User: The target is an Archease domain-containing protein.

Target sequence: MGTIELLDHTADVGLQVHGRDLDDLFRTCAQGLMDYVVANRHEVRTEVVESVSLRADSPEELLMAWLSELIFRVETRQRVYAMFQVQVAEHGKSLTAELLGEPIDPHRHLLDHEVKAVTRHDFQLSRTDQGWTARFILDI

Starting nanobody, numbered sequentially: EVQLVESGGGLVQAGESLRLSCAASGSSSRILRWGWYRQPPGKQREGVAAITEFGIELYAESVKGRFAISKANAKNTVYLQMNSLRPEDTAVYYCKVIQSGNKYWGQGTQVTVSS

Co-folded model of the target and the binder:
Amino acid sequence: MGTIELLDHTADVGLQVHGRDLDDLFRTCAQGLMDYVVANRHEVRTEVVESVSLRADSPEELLMAWLSELIFRVETRQRVYAMFQVQVAEHGKSLTAELLGEPIDPHRHLLDHEVKAVTRHDFQLSRTDQGWTARFILDI
Amino acid sequence: EVQLVESGGGLVQAGESLRLSCAASGSSSRILRWGWYRQPPGKQREGVAAITEFGIELYAESVKGRFAISKANAKNTVYLQMNSLRPEDTAVYYCKVIQSGNKYWGQGTQVTVSS
Repeated sequence: MGTIELLDHTADVGLQVHGRDLDDLFRTCAQGLMDYVVANRHEVRTEVVESVSLRADSPEELLMAWLSELIFRVETRQRVYAMFQVQVAEHGKSLTAELLGEPIDPHRHLLDHEVKAVTRHDFQLSRTDQGWTARFILDI
Repeated sequence: EVQLVESGGGLVQAGESLRLSCAASGSSSRILRWGWYRQPPGKQREGVAAITEFGIELYAESVKGRFAISKANAKNTVYLQMNSLRPEDTAVYYCKVIQSGNKYWGQGTQVTVSS
């Protein structure tokens, strides 16, 4: 089970995320990003399923691509997601995922913040004794 | 403030190509993301493509495989190569820039694809 810690930052939002393996880490990062976008994520319905397939040269680049893809989809498709099914393969160079959510409904969704980008500053992905940890900053 | 100037639009026939460009000026702050958006006649503006400061390219499903976004950091410019154009690609195309908590939009360039 991954865990999320919000880091105190005056102009941006920092997240520190732990996962037991890369699947858990990437899923937990997506959950953390979406919790910031829609405060009542647990009330988002799973009416629509979207598929994602990404490749990168490293686990760090793959995570950047994953977060960037999610930000892009929220903005351009006007959707929010309740659940993420994520599989990371090829030693962190390949990702397949299913995004389960619905179109934004301002009457039901508590839209807290617009997340515009993930920044390069303080972006880290590291292996630990108990799994993996990621640290990144979201531009709001 | 950032000023954005789009160029490269025009009238083309279906199957042809166009290359749009968008030059940014006015601020030395780092650009976190470049984007192309379009507004088809009578419809809401929709996302087309984006490129991040890491070079990650993002595409709407309707343009994957046909459009390619790129940037030239030395020129502070983003490009959209639009191949195999279709009448449904007809729209005003807008450049967007994300810079440290701010969004900036260009004034748009018209692309018209006739059958």

Advisor: All structures and binding effects here are model predictions, so experiments might show something different.

User: Does binding survive the binder swaps Ile56Tyr, Leu58Met and Gly101Ser?

Advisor: Yes, and it is predicted to improve greatly. In CDR2, Ile56 lay against target Met64 and Ala65, whereas Tyr56 spans Leu54, Ala65, Ser68 and Glu69, hydrogen-bonding to that glutamate. Met58 keeps leucine's contacts with target Ser68 and Phe72 but leaves Glu69. In CDR3, Ser101 retains glycine's backbone bond to target Asp139 and adds hydrogen bonds to Asp12, Asp139 and the Ile140 backbone. The added polar bonds plausibly help, though credit is shared. This becomes the reference.

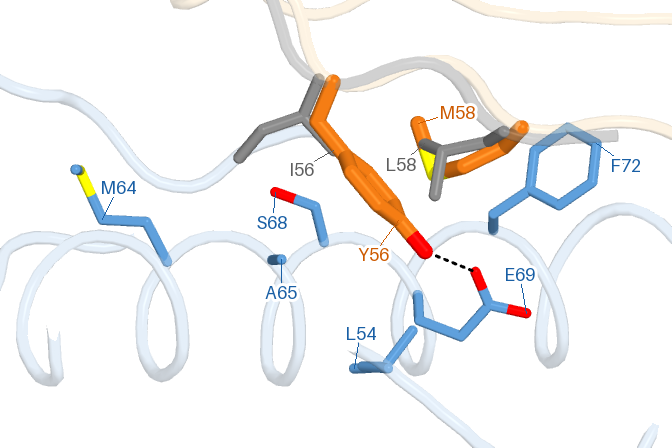
Ile56Tyr and Leu58Met near target Ala65, Glu69 and Phe72, with old side chains gray, new ones orange and target residues blue. These views use one predicted model apiece and draw its polar contacts as dashes; the text counts only contacts that most of the models share.

User: Are Leu32Phe and Met58Phe favourable for binding?

Advisor: No, they are predicted to be strongly unfavourable. In the reference, CDR1's Leu32 nestles against target Ala117, Thr119 and Asp139, and Met58 against Ser68 and Phe72. Rigid rings may crowd these sites, but the variant has no reliable placement to confirm that.

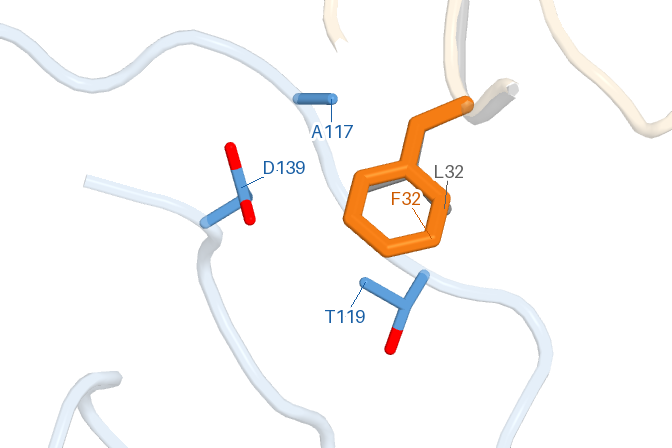
Leu32Phe, overlaid on the earlier pose, beside target Ala117, Thr119 and Asp139.

User: Which way does affinity move with Glu53Asp and Asn102Arg?

Advisor: Upward, in the prediction. CDR2's Glu53 hydrogen-bonded to the backbone of target Arg120, which the shorter Asp53 only grazes. CDR3's Asn102 had no stable partner, and Arg102 just brushes target Asp8. Both sit near opposite charges, but such faint contacts hardly explain the gain. Both join the reference.

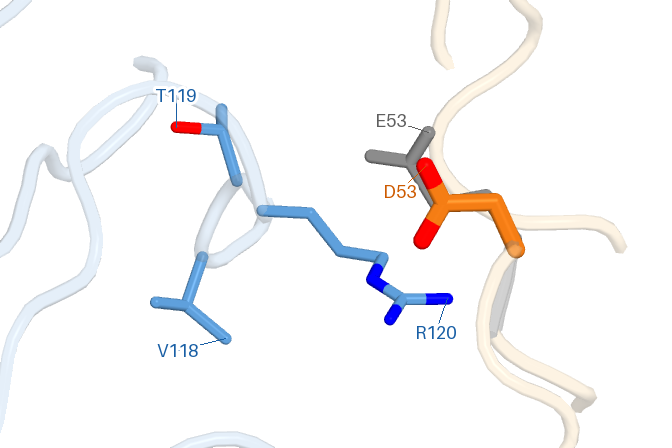
Glu53Asp beside target Val118, Thr119 and Arg120.

User: Does binding withstand Tyr56Met, Ile98Gln and Ser101Lys?

Advisor: No, predicted binding weakens sharply, and no dependable pose emerges. Methionine cannot supply Tyr56's hydrogen bond to target Glu69, glutamine puts a polar group where CDR3's Ile98 leaned on target Lys116, and lysine is far longer than the serine bonded to target Asp139. Any of these could be responsible.

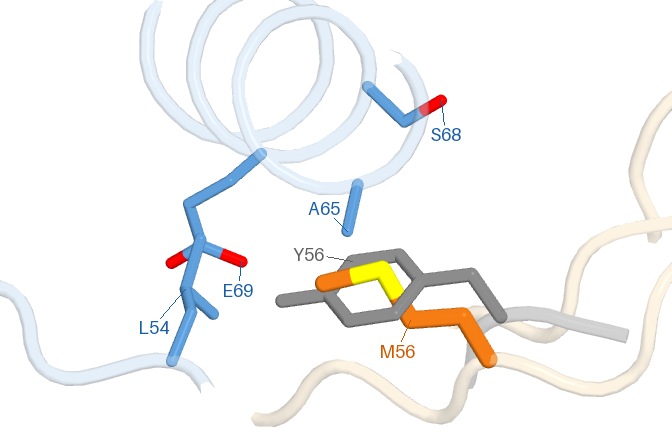
Tyr56Met beside target Leu54, Ala65, Ser68 and Glu69.

User: Do Leu32Phe and Tyr59Ile favour binding?

Advisor: No, the modelled effect is very unfavourable. Phe32 keeps leucine's contacts with target Thr119 and Asp139 but loses Ala117. CDR2's position 59 only skims target Phe72 with either residue. Both variants carrying Phe32 fare badly, which suggests a poor fit, although it is never tested alone.

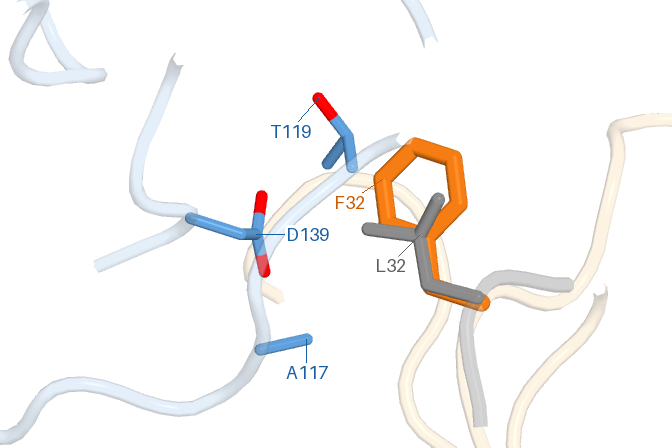
Leu32Phe beside target Ala117, Thr119 and Asp139.

User: Where do Arg30Gly and Lys103Tyr take affinity?

Advisor: Upward, as computed. CDR1's position 30 has no lasting contact before or after. In CDR3, Tyr103 trades lysine's salt bridge to target Glu114 for a hydrogen bond and still lies against Glu114 and Lys116. Removing a positive charge beside that target lysine may help, even though binder Arg33 loses its bond to the Lys116 backbone. The reference takes both swaps.

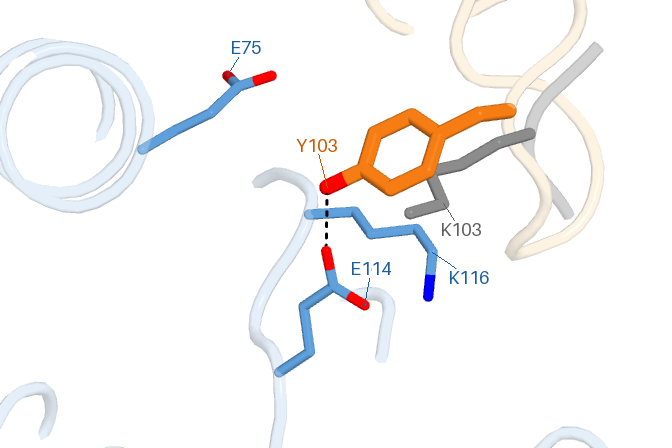
Lys103Tyr beside target Glu114 and Lys116.

User: Does binding hold with Tyr56Arg and Tyr103Asp?

Advisor: No, it is predicted to weaken. Arg56 still touches target Ala65 and bonds to the Arg55 backbone, but gives up Leu54 and Glu69. Asp103 forms a salt bridge with target Lys116 while facing Glu114's like charge. Because those target neighbours are oppositely charged, either charge at 103 probably meets some repulsion.

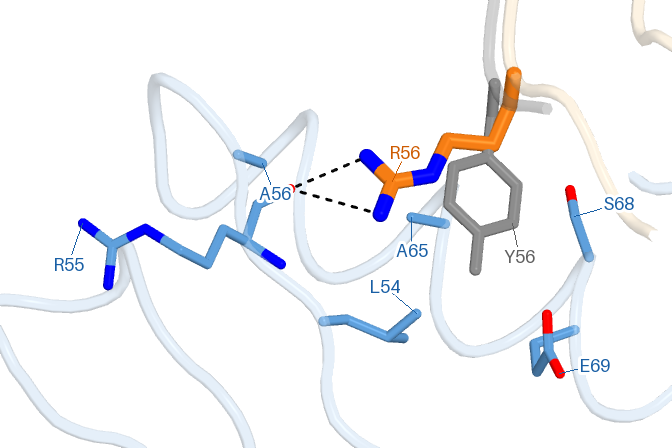
Tyr56Arg near target Leu54, Arg55, Ala65 and Glu69.

User: Are Ile98Trp and Tyr103His favourable changes?

Advisor: No, the prediction is strongly unfavourable. Trp98 rests on target Lys116 as isoleucine did, gaining no partner for its bulk. His103 loses tyrosine's hold on target Glu114 and Lys116, and binder Ser101 drops a hydrogen bond to target Asp139. Histidine may be too short, or tryptophan may displace the loop.

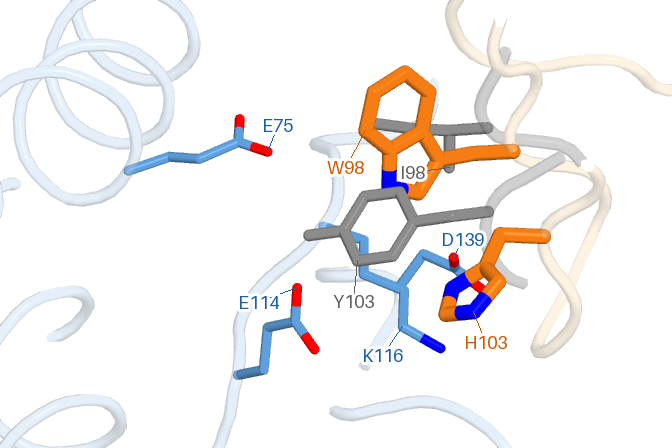
Ile98Trp and Tyr103His near target Glu114, Lys116 and Asp139.

User: Which direction does affinity go with Arg33Ser and Asp53Asn?

Advisor: Downward, according to the model. In the current reference, CDR1's Arg33 forms a salt bridge with target Glu75, and Asp53 now shows one with target Arg120. Neither neutral replacement keeps a consistent contact, so lost charge pairing is the likely cost.

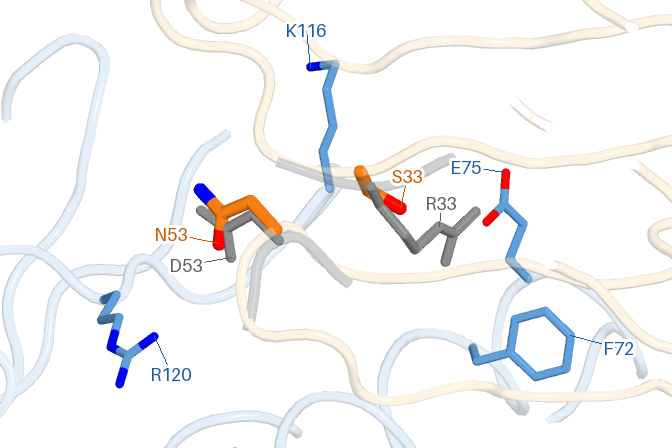
Arg33Ser and Asp53Asn near target Glu75 and Arg120.

User: Does binding come through Thr52Asn and Tyr56Phe intact?

Advisor: No, computed binding falls steeply. CDR2's Asn52 hydrogen-bonds to target Ser68, which threonine hardly reached. Phe56 stays against target Leu54 and Ala65 but, lacking the hydroxyl, loses Glu69. Elsewhere, binder Leu32 leaves target Thr119, and Ser101 loses its backbone bond to target Asp139. The hydroxyl looks valuable, though Asn52 could also be shifting the binder.

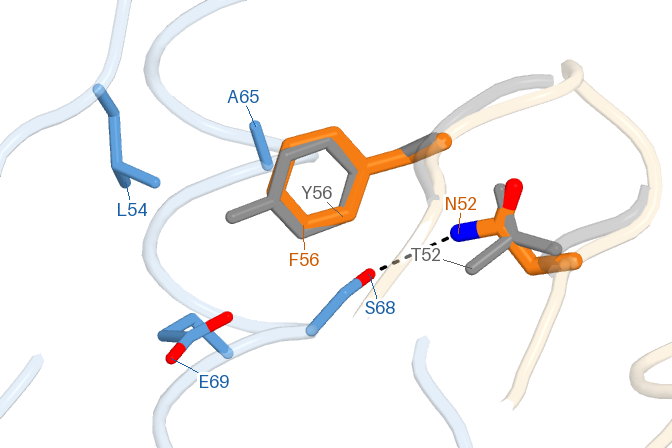
Tyr56Phe and Thr52Asn beside target Leu54, Ala65, Ser68 and Glu69.

User: Is binding helped by Phe54Ile and Tyr59Trp?

Advisor: No, it is predicted to suffer greatly, leaving no trustworthy pose. CDR2's Phe54 lay against target Met64 and Arg120, while Tyr59 only grazed target Phe72. Isoleucine may not fill the ring's space, but the larger tryptophan could also be responsible.

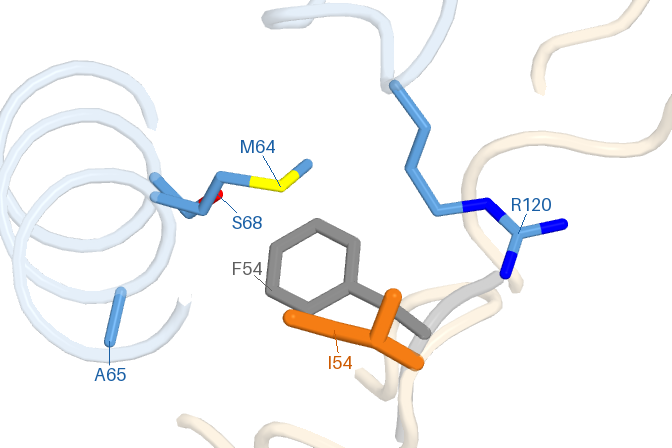
Phe54Ile near target Met64 and Arg120.

User: How does affinity move with Tyr59Ala and Ser101Ala?

Advisor: Predicted affinity stays about level, and the reference stands. Ala59 skims target Phe72 as tyrosine did. Ala101 loses serine's side-chain bond to target Asp139, but keeps the backbone bond and touches Ala11. This suggests that neither the ring at 59 nor the hydroxyl at 101 is essential.

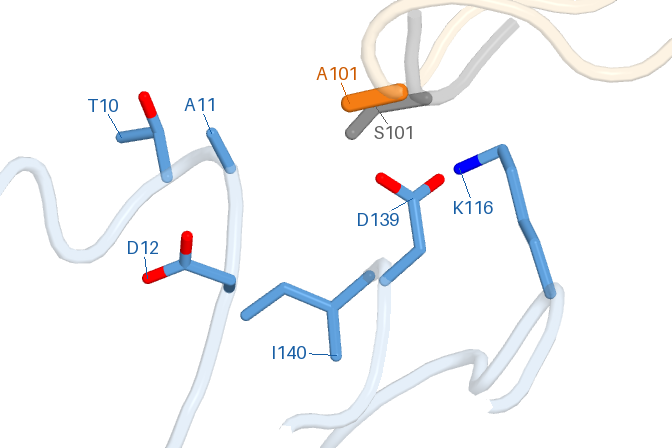
Ser101Ala near target Ala11, Asp12 and Asp139.

User: Does binding survive Ser28Val and Lys96Arg?

Advisor: Yes, and the model has it improving. CDR1's position 28 makes no sustained contact either way. At the base of CDR3, Arg96 keeps lysine's salt bridge to target Glu75. Arginine's broad charged group may engage the carboxylate better, but the unchanged contacts leave the cause open. Both swaps enter the reference.

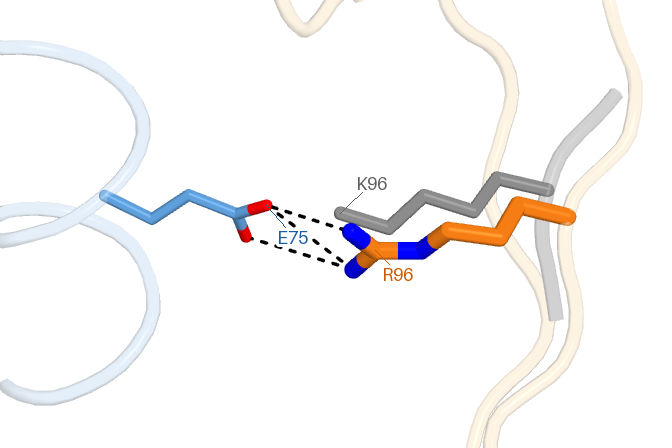
Lys96Arg beside target Glu75.

User: Would Tyr56Asn and Ser101His be favourable?

Advisor: No, they are predicted to be unfavourable. Asn56 keeps target Ala65 but loses Leu54 and Glu69, although binder Met58 now touches that glutamate. His101 stays bonded to target Asp139 and adds hydrogen bonds involving Asp12 and Lys116. Those extra bonds apparently cannot offset the missing tyrosine, or histidine carries its own cost.

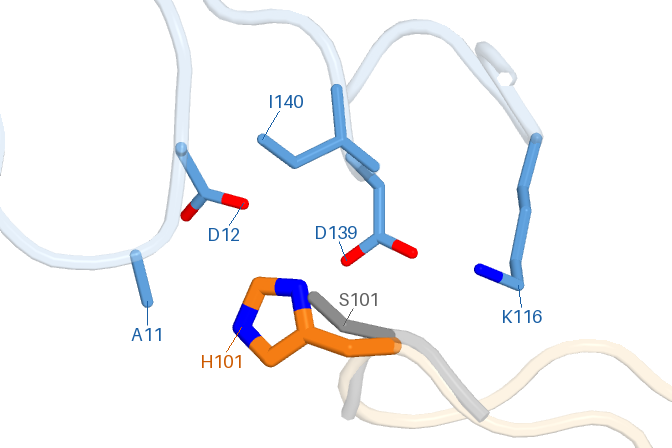
Ser101His near target Asp12, Lys116 and Asp139.

User: Which way do Tyr56Thr and Ser100Asn shift affinity?

Advisor: Far downward, in the prediction. Thr56 reaches only target Ala65, its hydroxyl presumably too near the backbone to replace tyrosine's bond to Glu69. In CDR3, Asn100 loses serine's faint touch on target Asp139, and neighbouring Ser101 loses its backbone bond there. Both regions may contribute.

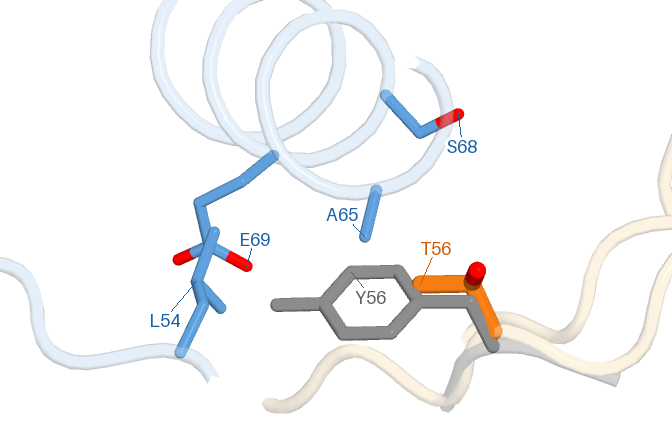
Tyr56Thr beside target Leu54, Ala65 and Glu69.

User: Does binding hold up with Arg33Trp, Thr52Val and Ser101Tyr?

Advisor: No, modelled binding weakens greatly. Trp33 spreads over target Ser68, Ile71, Phe72 and Ala117 but forfeits the Glu75 salt bridge. Val52, like threonine, scarcely meets target Ser68. Tyr101 covers target Ala11, Asp12 and Asp139, keeping the backbone bond while its side chain bonds to Asp12 instead of Asp139. The added surface seemingly cannot make up for lost charge pairing or possible crowding.

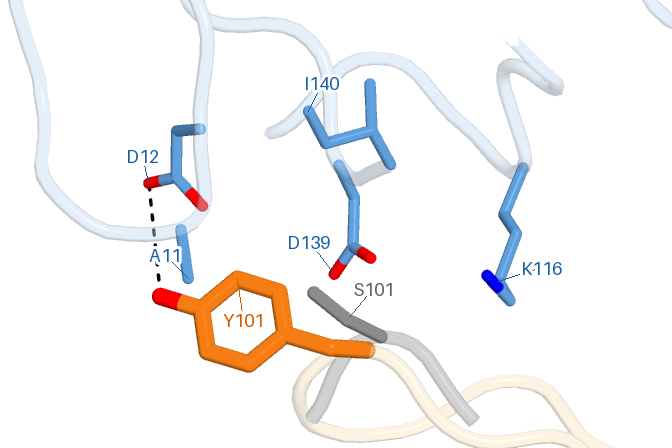
Ser101Tyr near target Ala11, Asp12 and Asp139.

User: Which design is best overall?

Advisor: It is the reference carrying Ser28Val, Arg30Gly, Glu53Asp, Ile56Tyr, Leu58Met, Lys96Arg, Gly101Ser, Asn102Arg and Lys103Tyr. It is predicted to bind far better than the start, with a confidently modelled interface.

Final sequence: EVQLVESGGGLVQAGESLRLSCAASGSVSGILRWGWYRQPPGKQREGVAAITDFGYEMYAESVKGRFAISKANAKNTVYLQMNSLRPEDTAVYYCRVIQSSRYYWGQGTQVTVSS

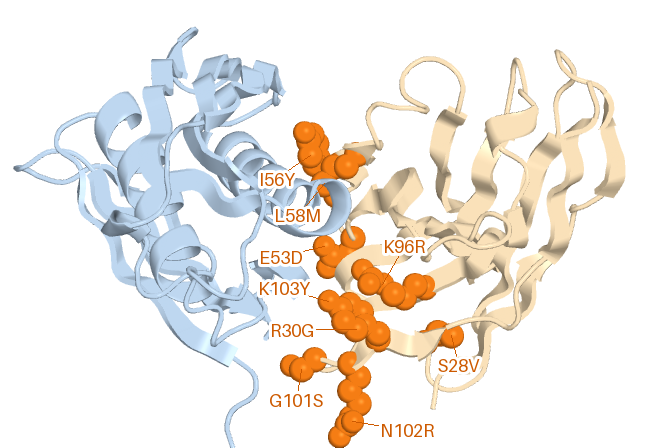
The final complex, with the target pale blue, the binder pale orange and side chains that differ from the start as orange spheres.

User: What does this target want from a binder?

Advisor: Along the target's helical face, the predictions favour tyrosine at binder position 56, whose ring covers target Leu54 and Ala65 while its hydroxyl reaches Glu69. Beside it, they favour hydrophobic side chains: Phe54 against target Met64 and Arg120, and Met58 and Ala50 against target Phe72. Target Glu75 suits positive partners, binder Arg33 and Arg96, along with a hydrogen bond from framework Tyr37. An acidic residue at 53 suits target Arg120, and framework Glu61 pairs with target Arg77.

Along the strands, the predictions favour medium aliphatic residues, with binder Leu32 against target Ala117, Thr119 and Asp139, and Ile98 against target Lys116. They also favour a small serine or alanine at 101, its backbone bonded to target Asp139, and uncharged tyrosine at 103 across target Glu114 and Lys116.

They argue against replacing Tyr56, removing the charges at 33 and 53, or adding bulk at 32, 98 and 101, even when it creates new contacts. Because the swaps all come in groups, these preferences for individual positions remain inferences.